Target, a DUF551 domain-containing protein from Megasphaera: MRWVDVRECLPDTADRVLVAMYVRAVKPVIAVGQYHGTYWIVDEYSRPVRLNEVQYWDPIPAIPHERKAEREEKHYD

Starting antibody Fv: VH: QVQLVQSGAEVKKPGASVKVSCKASGYTFTDYDMHWVRQAPGQGLEWIGEFFVGVGYANYNEKFKSKATMTVDTSTNTAYMELSSLRSEDTAVYYCASALVIRGQTLLAYWGQGTLVTVSS VL: DIQMTQSPSSLSASVGDRVTITCSASSSDVDAYWYQQKPGKAPKLLIYDASKLQSGVPSRFSGSGSGTDYTFTISSLQPEDIATYYCQQDWDLPLTFGQGTKVEIK

The predicted pose of the binder on its target:
């Protein structure tokens, strides 16, 4: 997993992504969010999240159950 | 070209209210945040708040949360700020500013011409 | 609230002089913004992210700094640079500005 700095690159506004959020000298928060151009919508928040509240993002990993199901079918077929 | 045109100067008595308008053009109004900043005569700049036009949400400077109300009318691409219970210390030029985003940073890049609100008895 | 403290509050210099304005933040890791305001006009953004020039801003303007200490420089003062200059932070709400530095020509 390789976190992308929001100051280098921002995700497509159609994509849901993992976001990393820091509050000064506290543990980072990881959540699912979506970039909206001038703010973020983050699942854990009832308000828009300001751009500088998110420091990093990462694509949501593919769910492996489809790959596992395909391997099991091929193996037993 | 981006342009913010504000309503004209106002003279009010203490205790009155005023509503300042800021008409935006040259960009998609719902895509950008609107900020309000004031400047008392001979003084510095003071941030009042920001309004996320696309979602209809306001963050206020705590100092102004009981004084200012920010709204928008997306059918006319116009932002409004209403100031209530005016006092003489509310005499200032009030600016709207539209945010530009560059590399995840919010820049107050476009400013209205300012609206002088004078509060005197 | 993050306090931005500018120094000096005013200065006079000659055309061609190097002018330096400083801004100290009460919290570390703010990203300073710098504005120019001419009399009777709205502020104009010159510098963002401490050191990046806004489009259309002359190259004689520059910014630097990190942590709590930020510097704004005019390498060769011109007559049209008579203005008040403000630093600003957008790290935490409320957004805050320095008190301003008035620049005049001798």
């Amino acid at each position: 997993m390789r976190w992308v700095d929001v100051r280098e690159c921002l995700p497509d506004t159609a994509d849901r992504v993992l976001v990393a959020m820091y509050v000064r000298a506290v543990k980072p928060v990881i959540a699912v969010g979506q970039y909206h151009g001038t703010y973020w919508i983050v699942d854990e928040y009832s308000r828009p999240v300001r751009l500088n509240e998110v420091q990093y993002w990462d694509p949501i990993p593919a769910i492996p159950h489809e790959r596992k199901a395909e391997r099991e079918e091929k193996h037993y077929d | 070209q981006v342009q913010l045109v504000q309503s004209g100067a106002e003279v009010k008595k203490p205790g009155a209210s005023v509503k300042v308008s800021c008409k935006a053009s040259g960009y998609t109004f719902t895509d950008y945040d609107m900020h309000w900043v004031r400047q008392a005569p001979g003084q510095g700049l003071e941030w009042i708040g920001e309004f996320f036009v696309g979602v209809g949400y306001a963050n206020y400077n705590e100092k102004f949360k009981s004084k200012a109300t920010m709204t928008v009318d997306t059918s006319t691409n116009t932002a409004y700020m209403e100031l209530s219970s005016l006092r003489s210390e509310d005499t200032a030029v009030y600016y709207c500013a539209s945010a530009l985003v560059i590399r995840g940073q919010t820049l107050l890049a476009y400013w209205g011409q300012g609206t002088l609100v004078t509060v005197s008895s | 609230d993050i306090q931005m403290t500018q120094s000096p509050s005013s200065l006079s210099a000659s055309v061609g002089d190097r002018v330096t304005i400083t801004c100290s933040a009460s919290s570390s890791d703010v990203d300073a913004y710098w504005y120019q305001q001419k009399p009777g006009k709205a502020p104009k953004l010159l510098i963002y992210d401490a050191s990046k020039l806004q489009s259309g801003v002359p190259s004689r303007f520059s910014g630097s700094g990190s942590g709590t200490d930020y510097t704004f420089t005019i390498s060769s003062l011109q007559p049209e640079d008579i203005a008040t200059y403000y630093c600003q932070q957008d790290w935490d709400l409320p957004l805050t500005f320095g008190q301003g530095t008035k620049v005049e020509i001798k």

The site consists mainly of target loops. Heavy-chain residues meet target T38, Y39, R47, P48 and the helical L51, light-chain residues meet target R24 and N52, and both chains reach target R7 and R50. Numbering is sequential along each chain rather than by an antibody scheme. All structures and changes in binding described here are predicted, and none is measured. Each step is compared with the template, the best design up to that point.

The first step combines heavy-chain D31N and Q105T. In the template, D31 grazes target T38 and Q105 lies against target R7. The prediction is essentially unchanged, and the template stays. N31 remains marginal, while the shorter T105 makes no lasting contact, which suggests that glutamine's contact with R7 is dispensable.

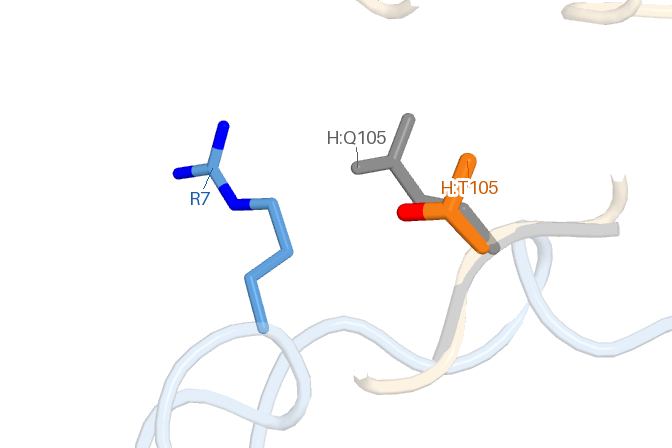
Heavy-chain Q105T beside target R7, with the old side chain gray, the new one orange and target residues blue. Here and below, any dashes link polar atoms that lie close in one sampled model; the description keeps to bonds found in a majority of the models.

Heavy-chain G54K adds a long, charged side chain where glycine only brushes target Y39. The variant comes out ahead in the prediction and becomes the template. K54 is just as peripheral to Y39, and heavy-chain V55 loses its packing on target P48, so the contacts do not explain the gain.

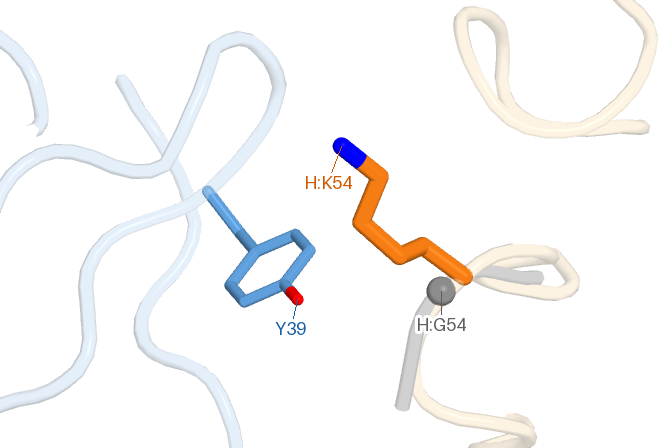
Heavy-chain G54K near target Y39.

Next come heavy-chain F52N, V55L, R103G and T106S. F52 rests on target Y39 and P48, V55 rests on Y39, R103 skims target V6 and R7, and T106 skims target L51. The modelled interface deteriorates sharply, and the template is kept. The variant cannot be placed reliably on the target. A small amide may cover the tyrosine and proline rings poorly, but the other mutations could share the blame.

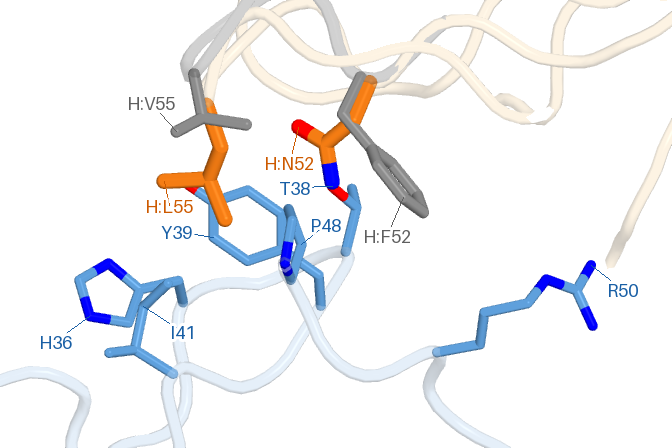
Heavy-chain F52N and V55L overlaid on the template's pose, near target T38, Y39, P48 and R50.

Heavy-chain E50S, F52Y and Y57S are tried with light-chain D49H. E50 and D49 form salt bridges with target R50 and R7, respectively, while F52 covers target Y39 and P48, and Y57 covers target R47 and P48. This set comes out far behind in the prediction and is dropped. No dependable pose emerges. Removing acidic partners for the arginines along with an aromatic contact plausibly costs too much, and the effect of F52Y cannot be separated out.

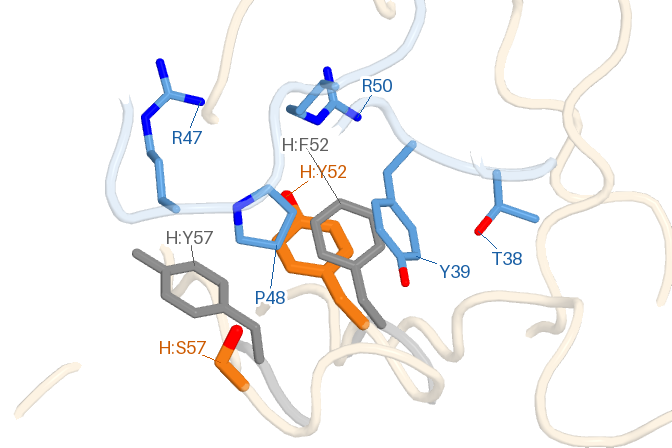
Heavy-chain F52Y and Y57S superimposed on the template's pose, with target Y39, R47, P48 and R50.

The following step joins heavy-chain Y32R, G104A and Q105L with light-chain D31P. Y32 is at the fringe of target T38, and G104 is at the fringe of target V6, L10 and L51. Q105 packs against target R7, with which D31 forms a salt bridge. The modelled interface improves, and all four mutations enter the template.

A104 now packs on V6 and L10, whereas R32 and L105 touch the target only lightly and P31 has no persistent contact. Heavy-chain R103 gains a hydrogen bond to the backbone of target E8, and light-chain D92 engages target R24. Alanine's methyl group may fill a small hydrophobic space, and proline may stiffen its loop, though no mutation can be credited alone.

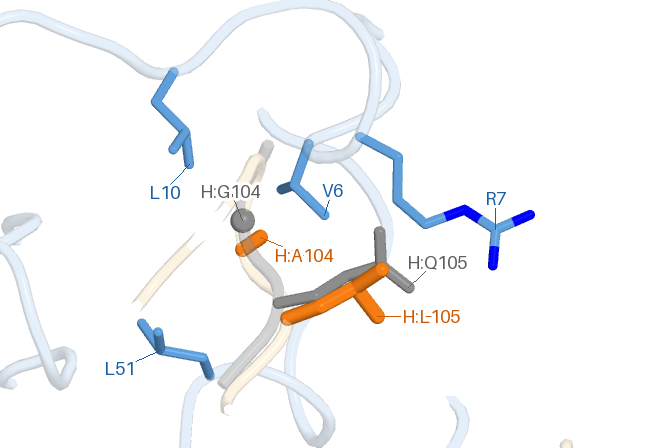
Heavy-chain G104A and Q105L among target V6, R7, L10 and L51.

Heavy-chain R32Y, F52D and V101T accompany light-chain L93M. R32 grazes target T38, F52 lies on target Y39 and P48, V101 on target T38 and L51, and L93 on target R50. The variant falls far behind in the prediction, leaving the template in place. Its position on the target is uncertain. A carboxylate against nonpolar rings is a likely liability, and threonine adds polarity beside L51.

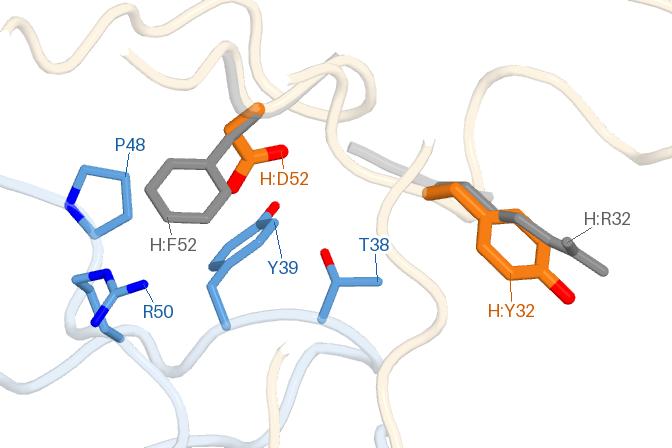
Heavy-chain F52D and R32Y shown in the template's pose, near target T38, Y39, P48 and R50.

Light-chain D92E lengthens an acid that packs against target R24 and forms a salt bridge with it. The prediction holds level, so D92 is retained. Glutamate keeps both interactions, although heavy-chain R103 loses its hydrogen bond to target E8. The flexible arginine apparently accommodates either length.

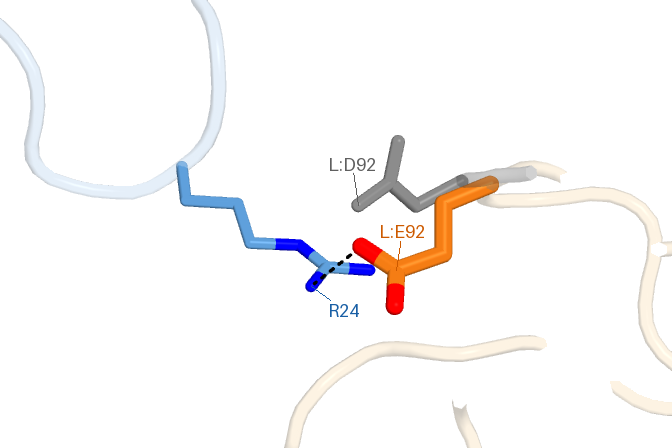
Light-chain D92E next to target R24.

Heavy-chain L105F puts an aromatic ring in place of a leucine that makes only slight contact with target R7. The modelled interface neither improves nor deteriorates appreciably, and the template stands. F105 packs on R7, but the salt bridge from light-chain D49 to that arginine disappears. The two effects may offset each other.

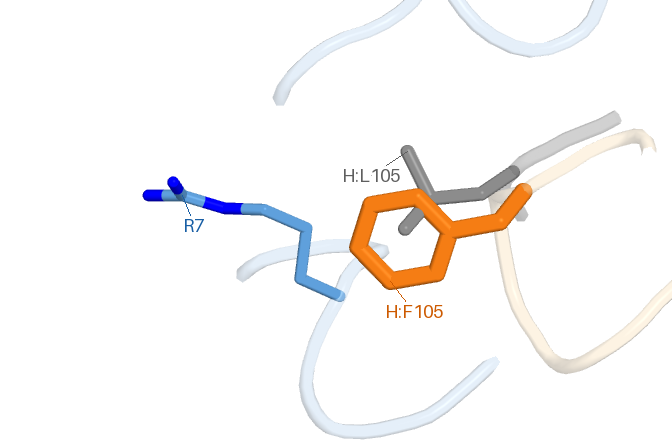
Heavy-chain L105F beside target R7.

Heavy-chain R32V and D33W alter neighbors facing target T38, which R32 merely brushes and D33 both hydrogen-bonds to and packs against. The modelled interface deteriorates greatly, and neither mutation is kept. No convincing pose is found. Tryptophan is the likelier cause, since it puts a bulky ring where a short carboxylate suited the threonine, but it is not tested alone.

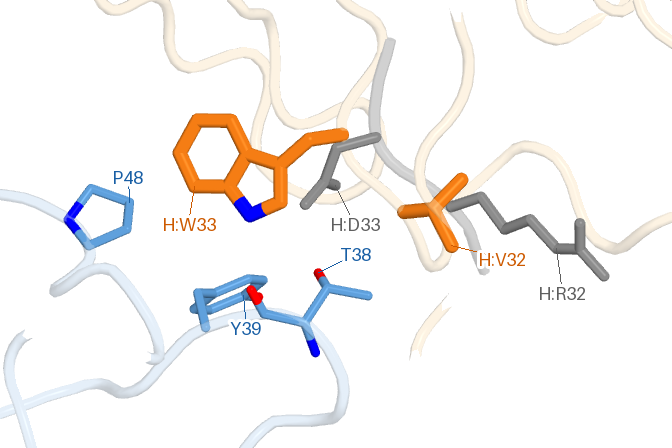
Heavy-chain D33W and R32V laid over the template's pose, with target T38, Y39 and P48.

Heavy-chain D33E and F52R are then combined with light-chain D49K and D90Q. D33 hydrogen-bonds to target T38, and F52 covers target Y39 and P48. D49 pairs with target R7, while D90 pairs with target R50 and makes a backbone hydrogen bond with target N52. In the prediction the combination comes out far behind, and it is discarded. It has no reliable placement, perhaps because removing acids and adding positive charges works against an arginine-rich site.

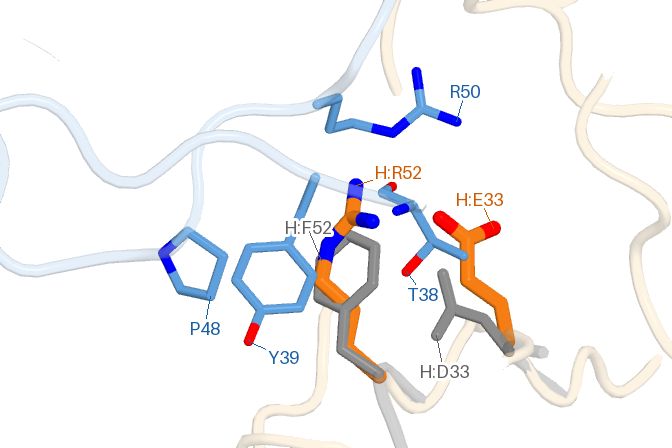
Heavy-chain F52R and D33E overlaid on the template's pose, near target T38, Y39, P48 and R50.

Heavy-chain L105Q is paired with light-chain D90S. L105 skims target R7, and D90 supplies a salt bridge to target R50 and a backbone hydrogen bond with target N52. The pair comes out behind in the prediction and is not adopted. Q105 stays marginal, and S90 offers only a backbone hydrogen bond with R50. Heavy-chain E50 also stops packing on R50. Since heavy-chain position 105 has tolerated varied side chains, the lost salt bridge is the more probable cause.

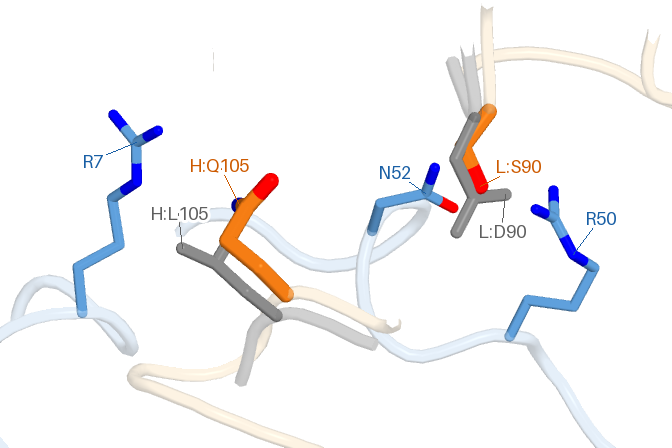
Light-chain D90S and heavy-chain L105Q with target R7, R50 and N52.

Heavy-chain F52L and light-chain A32L replace a ring lying on target Y39 and P48 and an alanine with no regular target contact. The modelled interface improves, and this variant becomes the template. L52 preserves the packing on Y39 and P48, while L32 likewise stays off the target. Light-chain W91 gains a backbone hydrogen bond with target R50, and light-chain D92 lets go of target R24. Heavy-chain position 52 thus appears to need nonpolar bulk rather than aromaticity, although the gain could also come indirectly from L32.

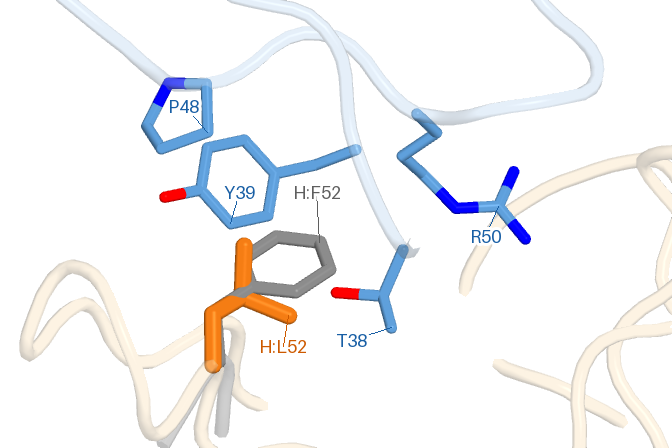
Heavy-chain F52L among target T38, Y39, P48 and R50.

Heavy-chain D33N, V101Y, R103E and A104I follow. D33 hydrogen-bonds to and packs on target T38, V101 contacts target T38 and L51, R103 grazes the target loop from V6 to L10, and A104 sits against V6. The modelled interface deteriorates, so the template is unchanged. N33 keeps the hydrogen bond without the packing, Y101 keeps valine's partners, and E103 is peripheral. I104 spreads across target V6, R7, L51 and N52, while heavy-chain L105 loses packing on R7. The larger side chains may crowd the site despite the broader contact.

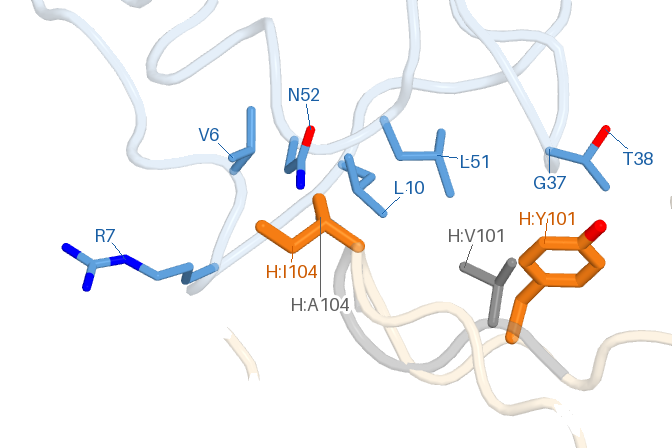
Heavy-chain A104I and V101Y with target V6, R7, T38, L51 and N52.

Light-chain L93N substitutes an amide for the leucine packed against target R50. On its own, it comes out behind in the prediction, and leucine stays. N93 hardly reaches R50, and light-chain W91 loses its backbone hydrogen bonds with target R50 and N52. New polar contacts from light-chain D90 and D92 do not compensate. Leucine probably suits the arginine's aliphatic stem and helps seat the loop.

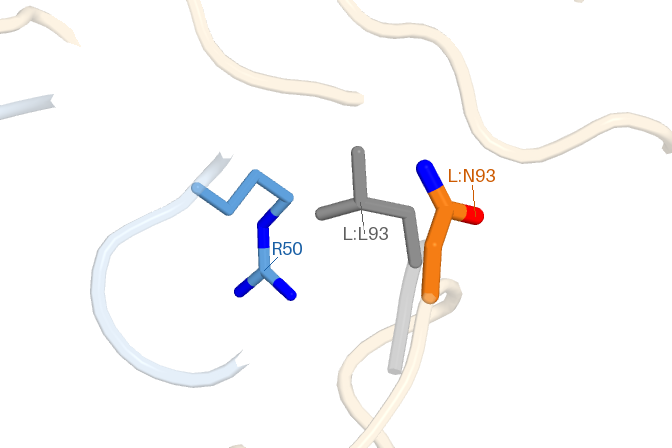
Light-chain L93N beside target R50.

Heavy-chain D33N, L52V and R103Y are tested with light-chain W91H. D33 bonds to target T38, L52 covers target Y39 and P48, and R103 skims target V6, R7, E8 and L10. W91 packs on target R24 and N52 and makes backbone hydrogen bonds with target R50 and N52. The modelled interface deteriorates severely, and the set is rejected.

N33 still hydrogen-bonds to T38, and Y103 packs along target R7 through L10. However, V52 loses P48, H91 retains only a faint contact with N52, and light-chain D49 loses its salt bridge to R7. Shrinking the side chains at heavy-chain 52 and light-chain 91 may outweigh the new packing.

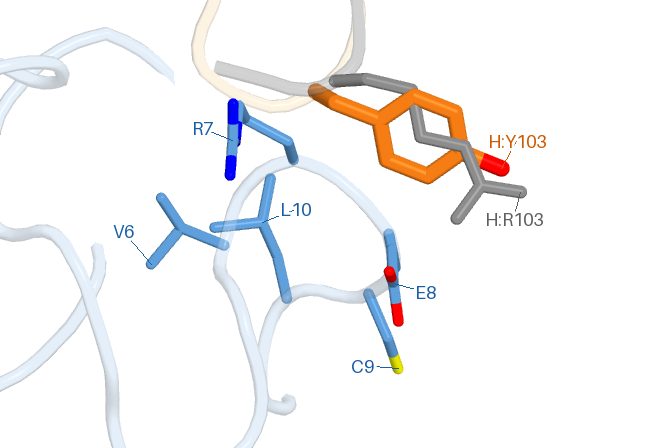
Heavy-chain R103Y alongside target V6, R7, E8, C9 and L10.

Heavy-chain I102A and T106E change an isoleucine without consistent target contact and a threonine at the edge of target L51. The variant comes out about even in the prediction, and the template remains. A102 stays clear of the target, and E106 only grazes target T38 and L51. Small packing gains elsewhere accompany the loss of the light-chain D49 salt bridge. Both positions seem peripheral.

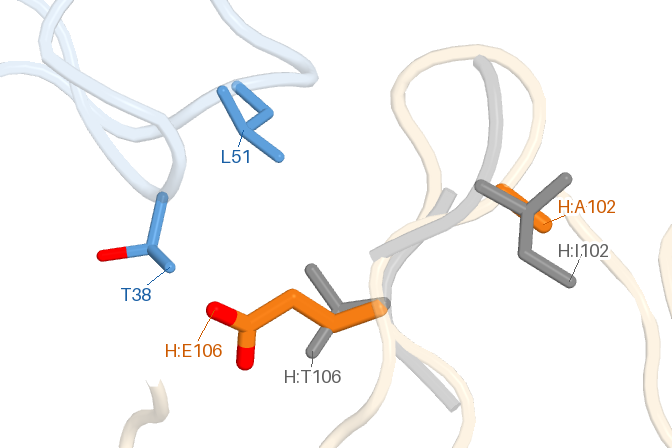
Heavy-chain T106E and I102A near target T38 and L51.

The best design overall carries heavy-chain Y32R, F52L, G54K, G104A and Q105L with light-chain D31P and A32L. It comes out far ahead of the starting Fv in the prediction, and its interface is modelled with confidence.

Final sequence: VH: QVQLVQSGAEVKKPGASVKVSCKASGYTFTDRDMHWVRQAPGQGLEWIGEFLVKVGYANYNEKFKSKATMTVDTSTNTAYMELSSLRSEDTAVYYCASALVIRALTLLAYWGQGTLVTVSS VL: DIQMTQSPSSLSASVGDRVTITCSASSSDVPLYWYQQKPGKAPKLLIYDASKLQSGVPSRFSGSGSGTDYTFTISSLQPEDIATYYCQQDWDLPLTFGQGTKVEIK

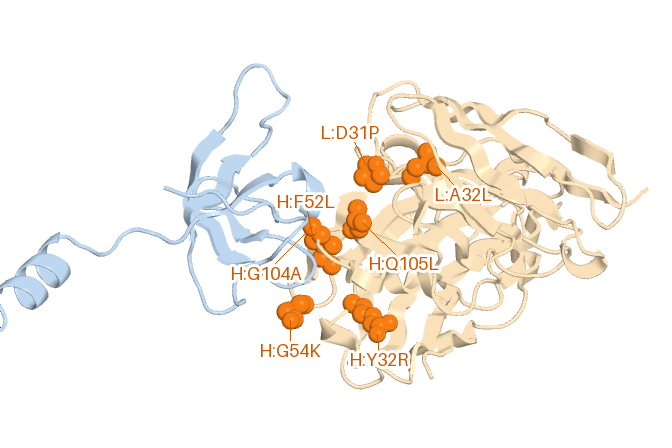
The final complex, with the target pale blue, the binder pale orange and side chains that differ from the start as orange spheres.

For this target, the predictions favor acids at heavy-chain 50 and light-chain 90 to pair with target R50, and leucine at light-chain 93 to pack against it. They favor tryptophan at light-chain 91 against target R24 and N52, and a short hydrogen-bonding residue, such as aspartate, at heavy-chain 33 for target T38. Target Y39 and P48 suit leucine or phenylalanine at heavy-chain 52, flanked by heavy-chain V55 and Y57. Compact nonpolar residues at heavy-chain 101 and 104 fit target L51 and V6. Lysine at heavy-chain 54 is preferred to glycine for reasons that remain unclear, while individual salt bridges to target R7 and R24 appear less critical.

The predictions disfavor asparagine at light-chain 93. With less certainty, because these mutations occur only in groups, they also disfavor removing the acids around target R50, adding positive charge opposite the target's arginines, placing polar or small residues at heavy-chain 52, shrinking light-chain 91, and adding bulk at heavy-chain 33, 101 or 104.